Biochemist: The target is a response regulator receiver protein from Rubinisphaera.

Target sequence: MARILIVDDEPIYRRCLEHALSRHGYEVDLADAPASAVESVLRSNPDLMICDWCLGAGVTGLDVRNALADVSLKSIAITGMTDLSLLEQASDAFDSLLFKPFTIEQLLKLVDSMLAEGSNKIADNVIVESTGTTE

Starting nanobody, numbered sequentially: QVQLVESGGGLVQAGGSLRLSCAASRSSGILLYMGWYRQAPGKQRELVADIAAVGLIYYADSVKGRFTIARDNAKNTAYLQMNSLKPEDTAVYYCNADFYGSGSYELWGQGTQVTVSS

The predicted pose of the binder on its target:
């Protein structure tokens, strides 16, 4: 069962995203700021992070990504911004962007796609889990 | 003290329409979700549709394109418009609401019978 970290400073949005993902079979952890996001990653080692770009008080998803610079973690930024230079920052910092407004189906499709990225690539006769040490 | 008041069920012929409503009585927390589950005789209860305070909507595959959920946040009320009804939609429909405040809690309505005759 995949584990997803949601980073969003708005308590209502954070809980709504948690509800949507949980009923579709994901385990969900919540954070509201860069420090709590780092703490959550260290505690639970999530498979995917979904982070709202605007986290209030001048804090952005870039601050979260920079705090996790040494961690290999698939990531989605949620954004409603239209400034092209800011969009380039988000696109450079995160693996994917999800633009507001979006539907539950768009969210779930993107999440499924990102969690599946390695699976077709590992189409050899030996499944895999014993191989974390080899290449 | 918070109660869910449900209305709108009944008997309708296949192809017909019904509109369910569910209102949360005033007083506590922020209403995160409102929606409906249904339970047919001998079956497990299933989620039909819900709508979040922030506008995120879910529909079960069996009702997509036929049912529409909407929400009036000022009245803490949700509506389920049920069109093109089929006999397999026959069930007791339970309003469900999830609240956020000093703690999270969930409420259920008493249920509303919907019967679709062929």
């Amino acid at each position: 069962m995949a584990r997803i970290l949601i980073v969003d400073d708005e308590p209502i949005y954070r809980r709504c995203l948690e509800h949507a993902l949980s009923r579709h079979g994901y385990e969900v952890d919540l954070a509201d700021a860069p420090a709590s996001a780092v703490e959550s990653v260290l505690r639970s080692n999530p498979d995917l992070m979904i982070c709202d770009w605007c986290l209030g008080a001048g804090v952005t998803g870039l601050d979260v990504r920079n705090a996790l610079a040494d961690v290999s973690l698939k990531s989605i930024a949620i954004t409603g911004m239209t400034d092209l230079s800011l969009l380039e920052q988000a696109s450079d910092a995160f693996d994917s962007l999800l633009f507001k407004p979006f539907t539950i189906e768009q969210l779930l499709k993107l999440v499924d796609s990102m969690l599946a990225e390695g699976s077709n690539k590992i189409a050899d006769n030996v499944i895999v889990e014993s191989t974390g040490t080899t290449e | 003290q918070v109660q869910l008041v449900e209305s709108g069920g009944g008997l309708v012929q296949a192809g017909g329409s019904l509109r369910l409503s569910c209102a949360a009585s005033r007083s506590s927390g922020i209403l995160l979700y409102m929606g409906w589950y249904r339970q047919a005789p001998g079956k497990q209860r299933e989620l039909v549709a819900d709508i979040a305070a922030v506008g995120l909507i879910y529909y079960a595959d069996s009702v997509k394109g036929r049912f529409t959920i909407a929400r009036d946040n000022a009245k803490n009320t949700a509506y389920l418009q049920m069109n093109s009804l089929k006999p397999e939609d026959t069930a007791v429909y339970y309003c469900n609401a999830d609240f956020y405040g000093s703690g999270s809690y969930e409420l259920w309505g008493q249920g509303t019978q919907v019967t679709v005759s062929s």

Structural biologist: Every structure and outcome here is a computed prediction, not a laboratory measurement.

Biochemist: The first variant carries Leu32→Gly, Asp50→Glu, Ile57→Val and Tyr100→Glu. On the target, Leu32 contacts Arg15 and Cys16, Asp50 salt-bridges Arg23, Ile57 grazes Ile104, and Tyr100 contacts Ile12 and Arg15. True or false: predicted binding weakens.

Structural biologist: True, and no reliable pose emerges. Lost hydrophobic packing may contribute, but no substitution is isolated.

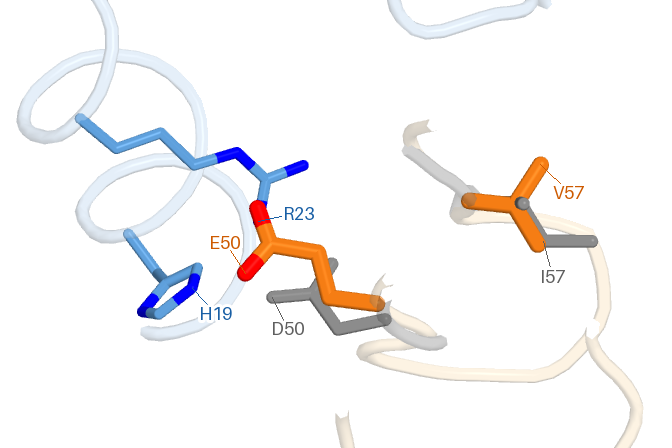
Asp50→Glu and Ile57→Val overlaid on the starting pose near target His19 and Arg23, with old side chains gray, new ones orange and target residues blue. Only one of the repeated predictions is pictured each time, with dashes for its possible hydrogen bonds; some don't hold up in repeat predictions, and the text doesn't count them.

Biochemist: Next come Tyr33→Gly, Asp50→Glu, Val54→Gly and Tyr100→Lys. Tyr33 lies against target Cys16 and His19, hydrogen-bonding to the former's backbone; Val54 contacts target Ile12, Tyr13 and Cys16. Is predicted binding unchanged?

Structural biologist: No, it drops, and placement becomes uncertain. The glycines plausibly leave the target's helix uncovered.

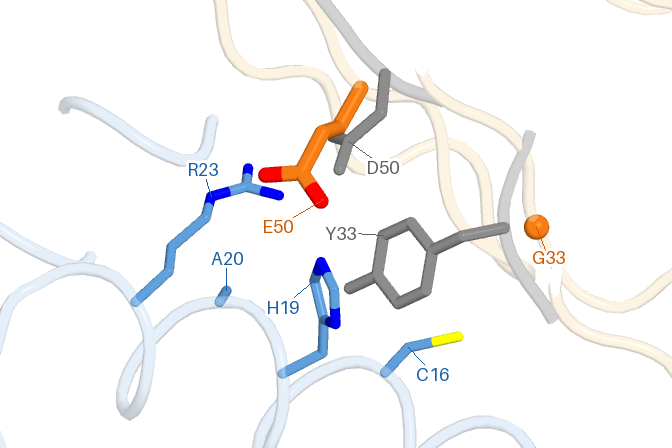
Asp50→Glu and Tyr33→Gly overlaid on the starting pose near target Cys16, His19 and Arg23.

Biochemist: How does Tyr100→Asp alone, replacing the CDR3 ring against target Ile12 and Arg15, compare in predicted affinity?

Structural biologist: It falls short, with no dependable pose. A negative charge apparently cannot replace the ring's packing, even near arginine.

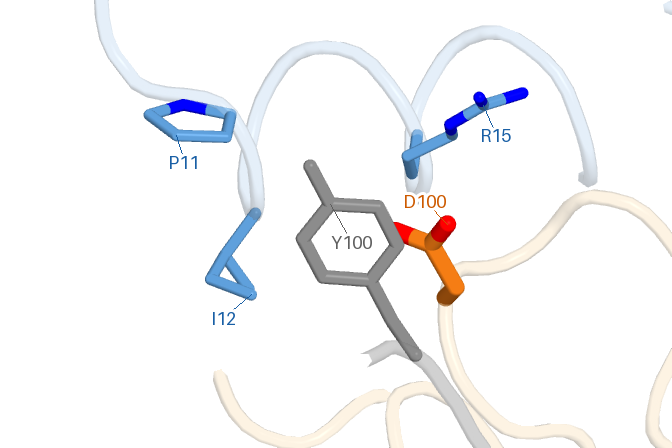
Tyr100→Asp overlaid on the starting pose near target Ile12 and Arg15.

Biochemist: Consider Ile30→Thr, Ala53→Ile, Asp98→Tyr and Glu106→His. Ile30 contacts target Ile12, Ala53 grazes Ile12 and Cys16, Asp98 grazes His19, and Glu106 has no steady partner. True or false: predicted binding weakens.

Structural biologist: False; it improves greatly, making this the incumbent, the design to build on and beat. Tyr98 packs against target His19, which His106 brushes, while Thr30 and Ile53 keep their predecessors' contacts. Target Ile104 gains packing from Tyr33 and Tyr58, and a backbone hydrogen bond with Ile57. The binder may seat better overall, though credit cannot be divided.

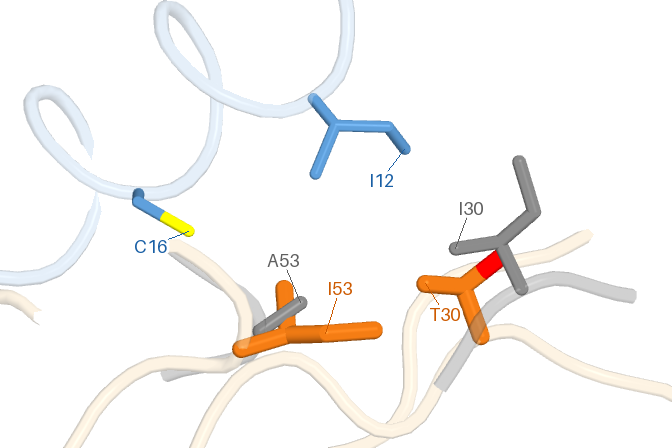
Ile30→Thr and Ala53→Ile near target Ile12 and Cys16.

Biochemist: Now Val54→Ile, Leu56→Glu, Tyr58→Phe and Tyr98→His. On the target, Val54 contacts Tyr13 and Cys16, Leu56 Phe102 and Ile104, Tyr58 Ile104, and Tyr98 His19. Does predicted binding stay level?

Structural biologist: No, it falls sharply, without a credible pose. Glutamate against a hydrophobic patch is one suspect.

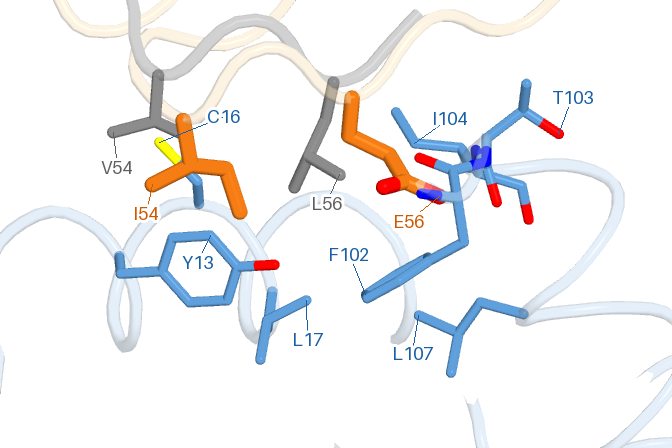
Leu56→Glu and Val54→Ile overlaid on the incumbent's pose near target Tyr13, Cys16, Phe102 and Ile104.

Biochemist: CDR1's Tyr33 contacts target Cys16, His19 and Ile104. How does Tyr33→Met compare in predicted affinity?

Structural biologist: It ranks far below the incumbent, with no settled pose. A flexible chain probably fills this space less well than a flat ring.

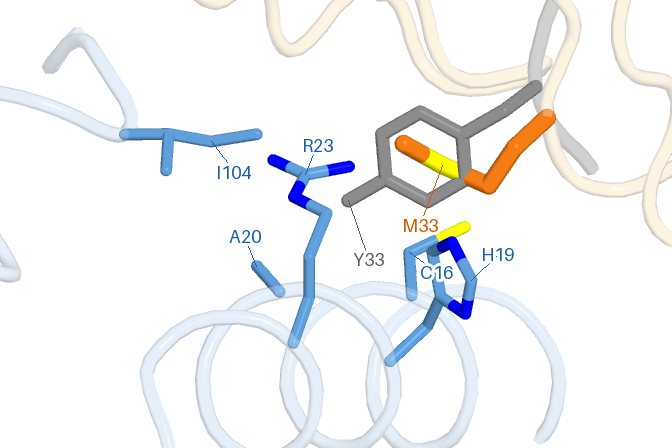
Tyr33→Met near target Cys16, His19 and Ile104.

Biochemist: Neighbouring Leu32 covers target Ile12, Arg15 and Cys16. True or false: Leu32→Gly lowers predicted affinity.

Structural biologist: True, greatly, and the pose becomes unreliable. Glycine removes that packing and may loosen CDR1.

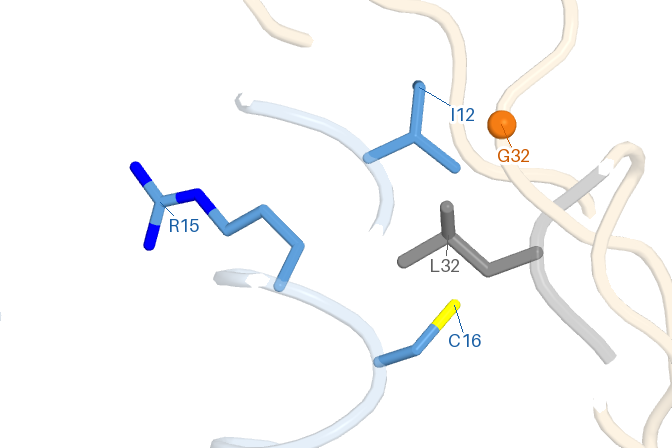
Leu32→Gly near target Ile12, Arg15 and Cys16.

Biochemist: CDR2's Asp50 pairs with target Arg23. Does Asp50→Glu alone leave predicted binding unchanged?

Structural biologist: No, it drops steeply. Yet the salt bridge survives and Val54 gains contact with target Ile12, so the contacts don't explain it. Perhaps the longer side chain fits awkwardly.

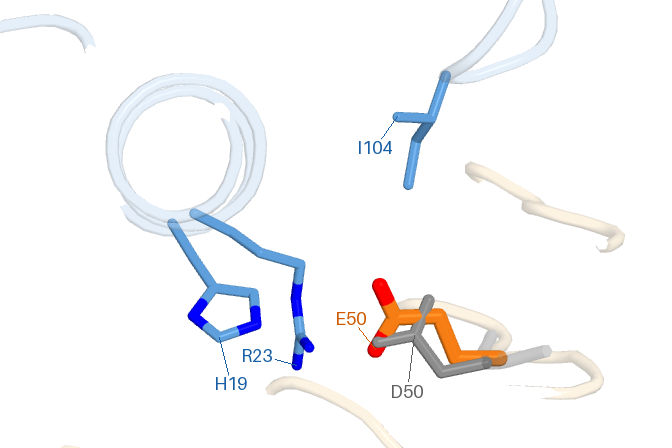
Asp50→Glu near target His19, Arg23 and Ile104.

Biochemist: Tyr33→Phe removes the hydroxyl from the residue hydrogen-bonded to target Cys16's backbone. How does predicted affinity compare?

Structural biologist: It outperforms the incumbent and takes its place. The hydrogen bond goes, but packing against target Cys16, His19 and Ile104 remains. Burying the hydroxyl may have cost more than its bond repaid.

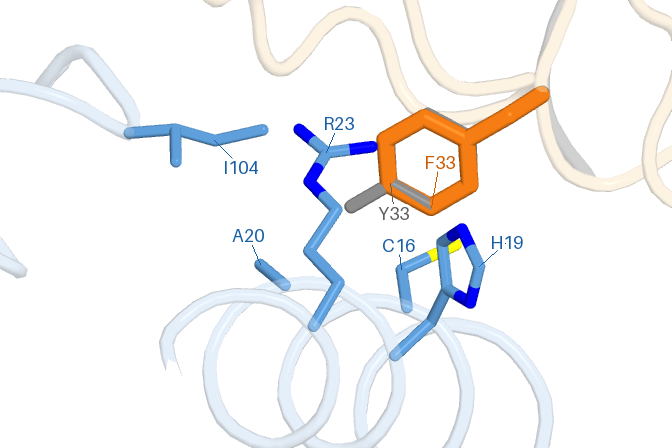
Tyr33→Phe near target Cys16, His19 and Ile104.

Biochemist: Take Thr30→Ser, Phe33→Ile, Asp50→Tyr and Tyr58→Leu. Thr30 now only skims target Ile12, Phe33 has the packing just described, Asp50 pairs with Arg23, and Tyr58 contacts Ile104. True or false: predicted binding weakens.

Structural biologist: True, by a wide margin, with no trustworthy pose. Losing the charge pair or either ring could be responsible.

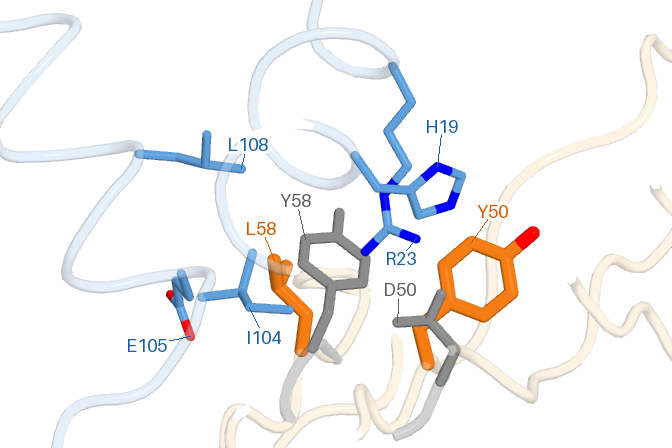
Tyr58→Leu and Asp50→Tyr overlaid on the incumbent's pose near target Arg23 and Ile104.

Biochemist: Next are Phe33→Leu, Ile53→Met, Tyr98→Arg and Tyr100→Glu. Phe33 and Tyr98 flank target His19, Ile53 skims Ile12 and Cys16, and Tyr100 packs against and hydrogen-bonds to Arg15. Is predicted binding unchanged?

Structural biologist: No, it plunges, and placement is uncertain. Stripping the rings probably removes too much contact surface.

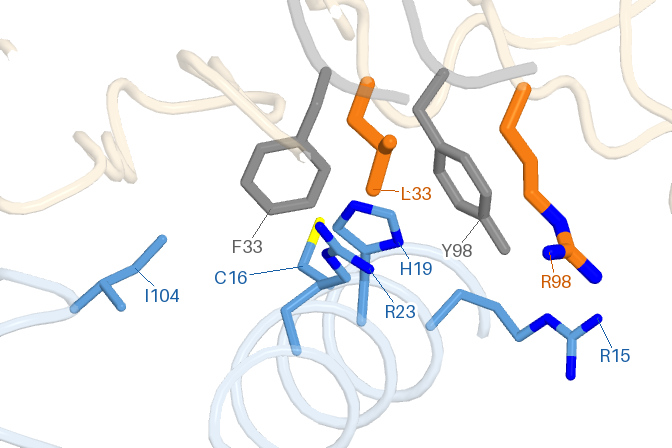
Phe33→Leu and Tyr98→Arg near target Arg15, Cys16 and His19.

Biochemist: Thr30→Ile, Phe33→Tyr, Tyr98→Asp and His106→Glu restore starting residues. Currently Thr30 brushes target Ile12, while the others meet His19, His106 only lightly. How does predicted affinity compare?

Structural biologist: It falls far short. Tyr33 regains its hydrogen bond, Asp98 forms one with target His19, and Glu106 loses contact. Ile30 and Tyr100 pack against target Ile12, and Tyr58 against His24. Extra hydrogen bonds apparently don't compensate, and the retained Ile53 cannot sustain the gains alone.

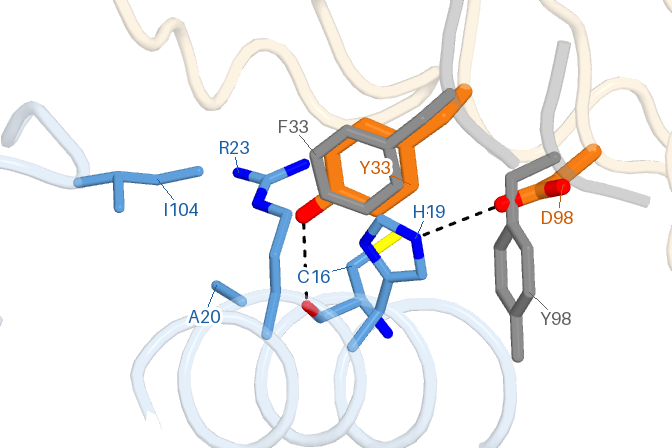
Phe33→Tyr and Tyr98→Asp near target Cys16 and His19.

Biochemist: True or false: Phe33→Leu alone, replacing the ring against target Cys16, His19 and Ile104, lowers predicted affinity.

Structural biologist: True, drastically, leaving no reliable pose. As with methionine, hydrophobicity seems insufficient without the aromatic shape.

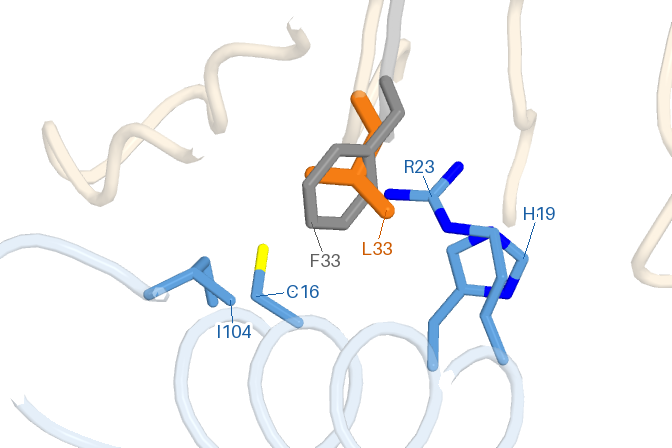
Phe33→Leu near target Cys16, His19 and Ile104.

Biochemist: Do Phe33→Tyr, Val54→Ser, Tyr58→Ile and Tyr98→Arg leave predicted binding unchanged? Between them, the old residues cover target Tyr13, Cys16, His19 and Ile104.

Structural biologist: No, it falls heavily, without a convincing pose. Tyr33 is compatible with a pose in earlier designs, so the others probably contribute.

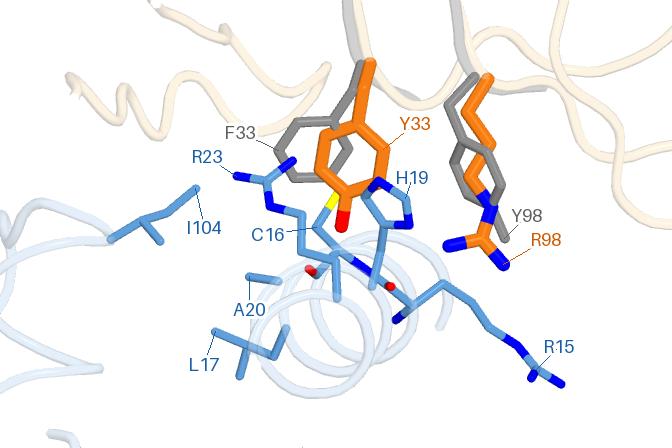
Phe33→Tyr and Tyr98→Arg overlaid on the incumbent's pose near target Cys16, His19 and Ile104.

Biochemist: Consider Leu56→Val, Ile57→Phe, Tyr59→Phe and Tyr98→Val. Leu56 contacts target Phe102 and Ile104, Ile57 bonds to Ile104's backbone, Tyr59 grazes Glu105, and Tyr98 meets His19. How does predicted affinity compare?

Structural biologist: It is far lower, and the pose is unresolved. The shorter valines may not reach their partners, though neither is tested alone.

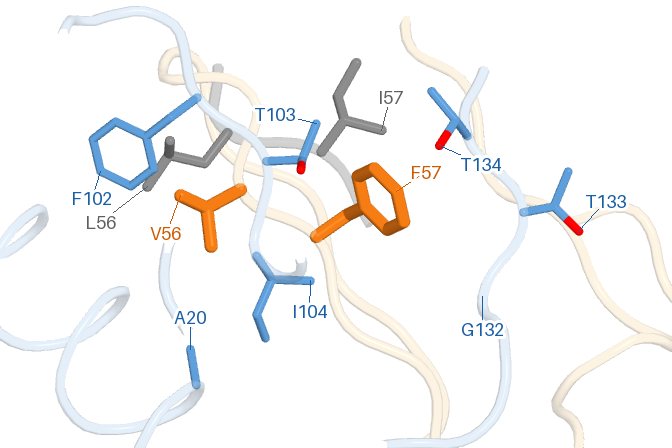
Leu56→Val and Ile57→Phe near target Phe102, Thr103 and Ile104.

Biochemist: CDR3's Tyr98 rests against target His19. True or false: Tyr98→Asn lowers predicted affinity.

Structural biologist: True, substantially. Asn98 still packs against that histidine, so contact alone doesn't explain it; a broad ring probably covers it better.

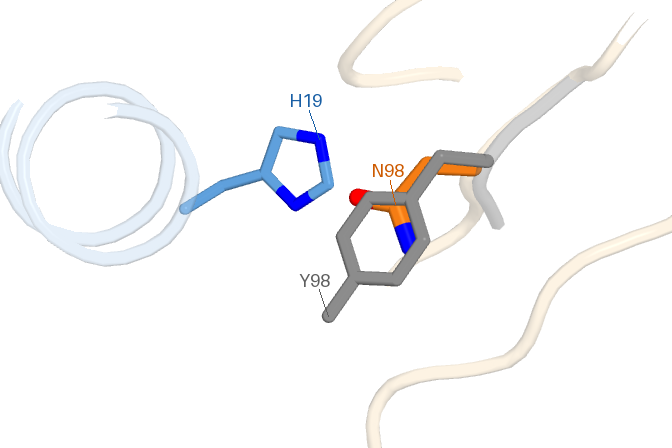
Tyr98→Asn near target His19.

Biochemist: Which design is best overall, and what does this target want?

Structural biologist: The incumbent with Ile30→Thr, Tyr33→Phe, Ala53→Ile, Asp98→Tyr and Glu106→His, predicted to bind far better than the start.

Final sequence: QVQLVESGGGLVQAGGSLRLSCAASRSSGTLLFMGWYRQAPGKQRELVADIAIVGLIYYADSVKGRFTIARDNAKNTAYLQMNSLKPEDTAVYYCNAYFYGSGSYHLWGQGTQVTVSS

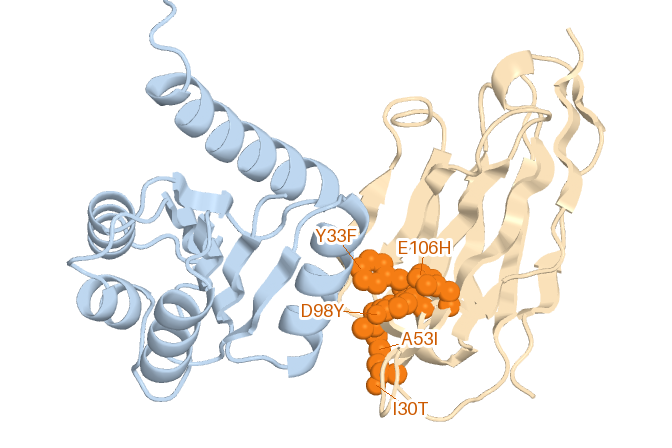
The whole final complex, target pale blue and binder pale orange, with side chains differing from the start as orange spheres.

Structural biologist: The predictions favor hydrophobic, largely aromatic cover for the target's helix: Phe33 against Cys16, His19 and Ile104, Tyr98 against His19, Tyr100 against Arg15, and Leu32 against Ile12 and Arg15. They also favor short, acidic Asp50 opposite target Arg23.

With less direct evidence, they favor keeping Val54 against target Tyr13 and Cys16, Leu56 and Tyr58 around Ile104, Ile57's backbone hydrogen bond, and Lys64's salt bridge to target Glu105.

They argue against glycine at binder position 32, nonaromatic residues at 33, lengthening Asp50, and small polar replacements for Tyr98 or Tyr100. A hydrogen bond or retained charge pair does not guarantee better predicted binding here; shape appears to matter more.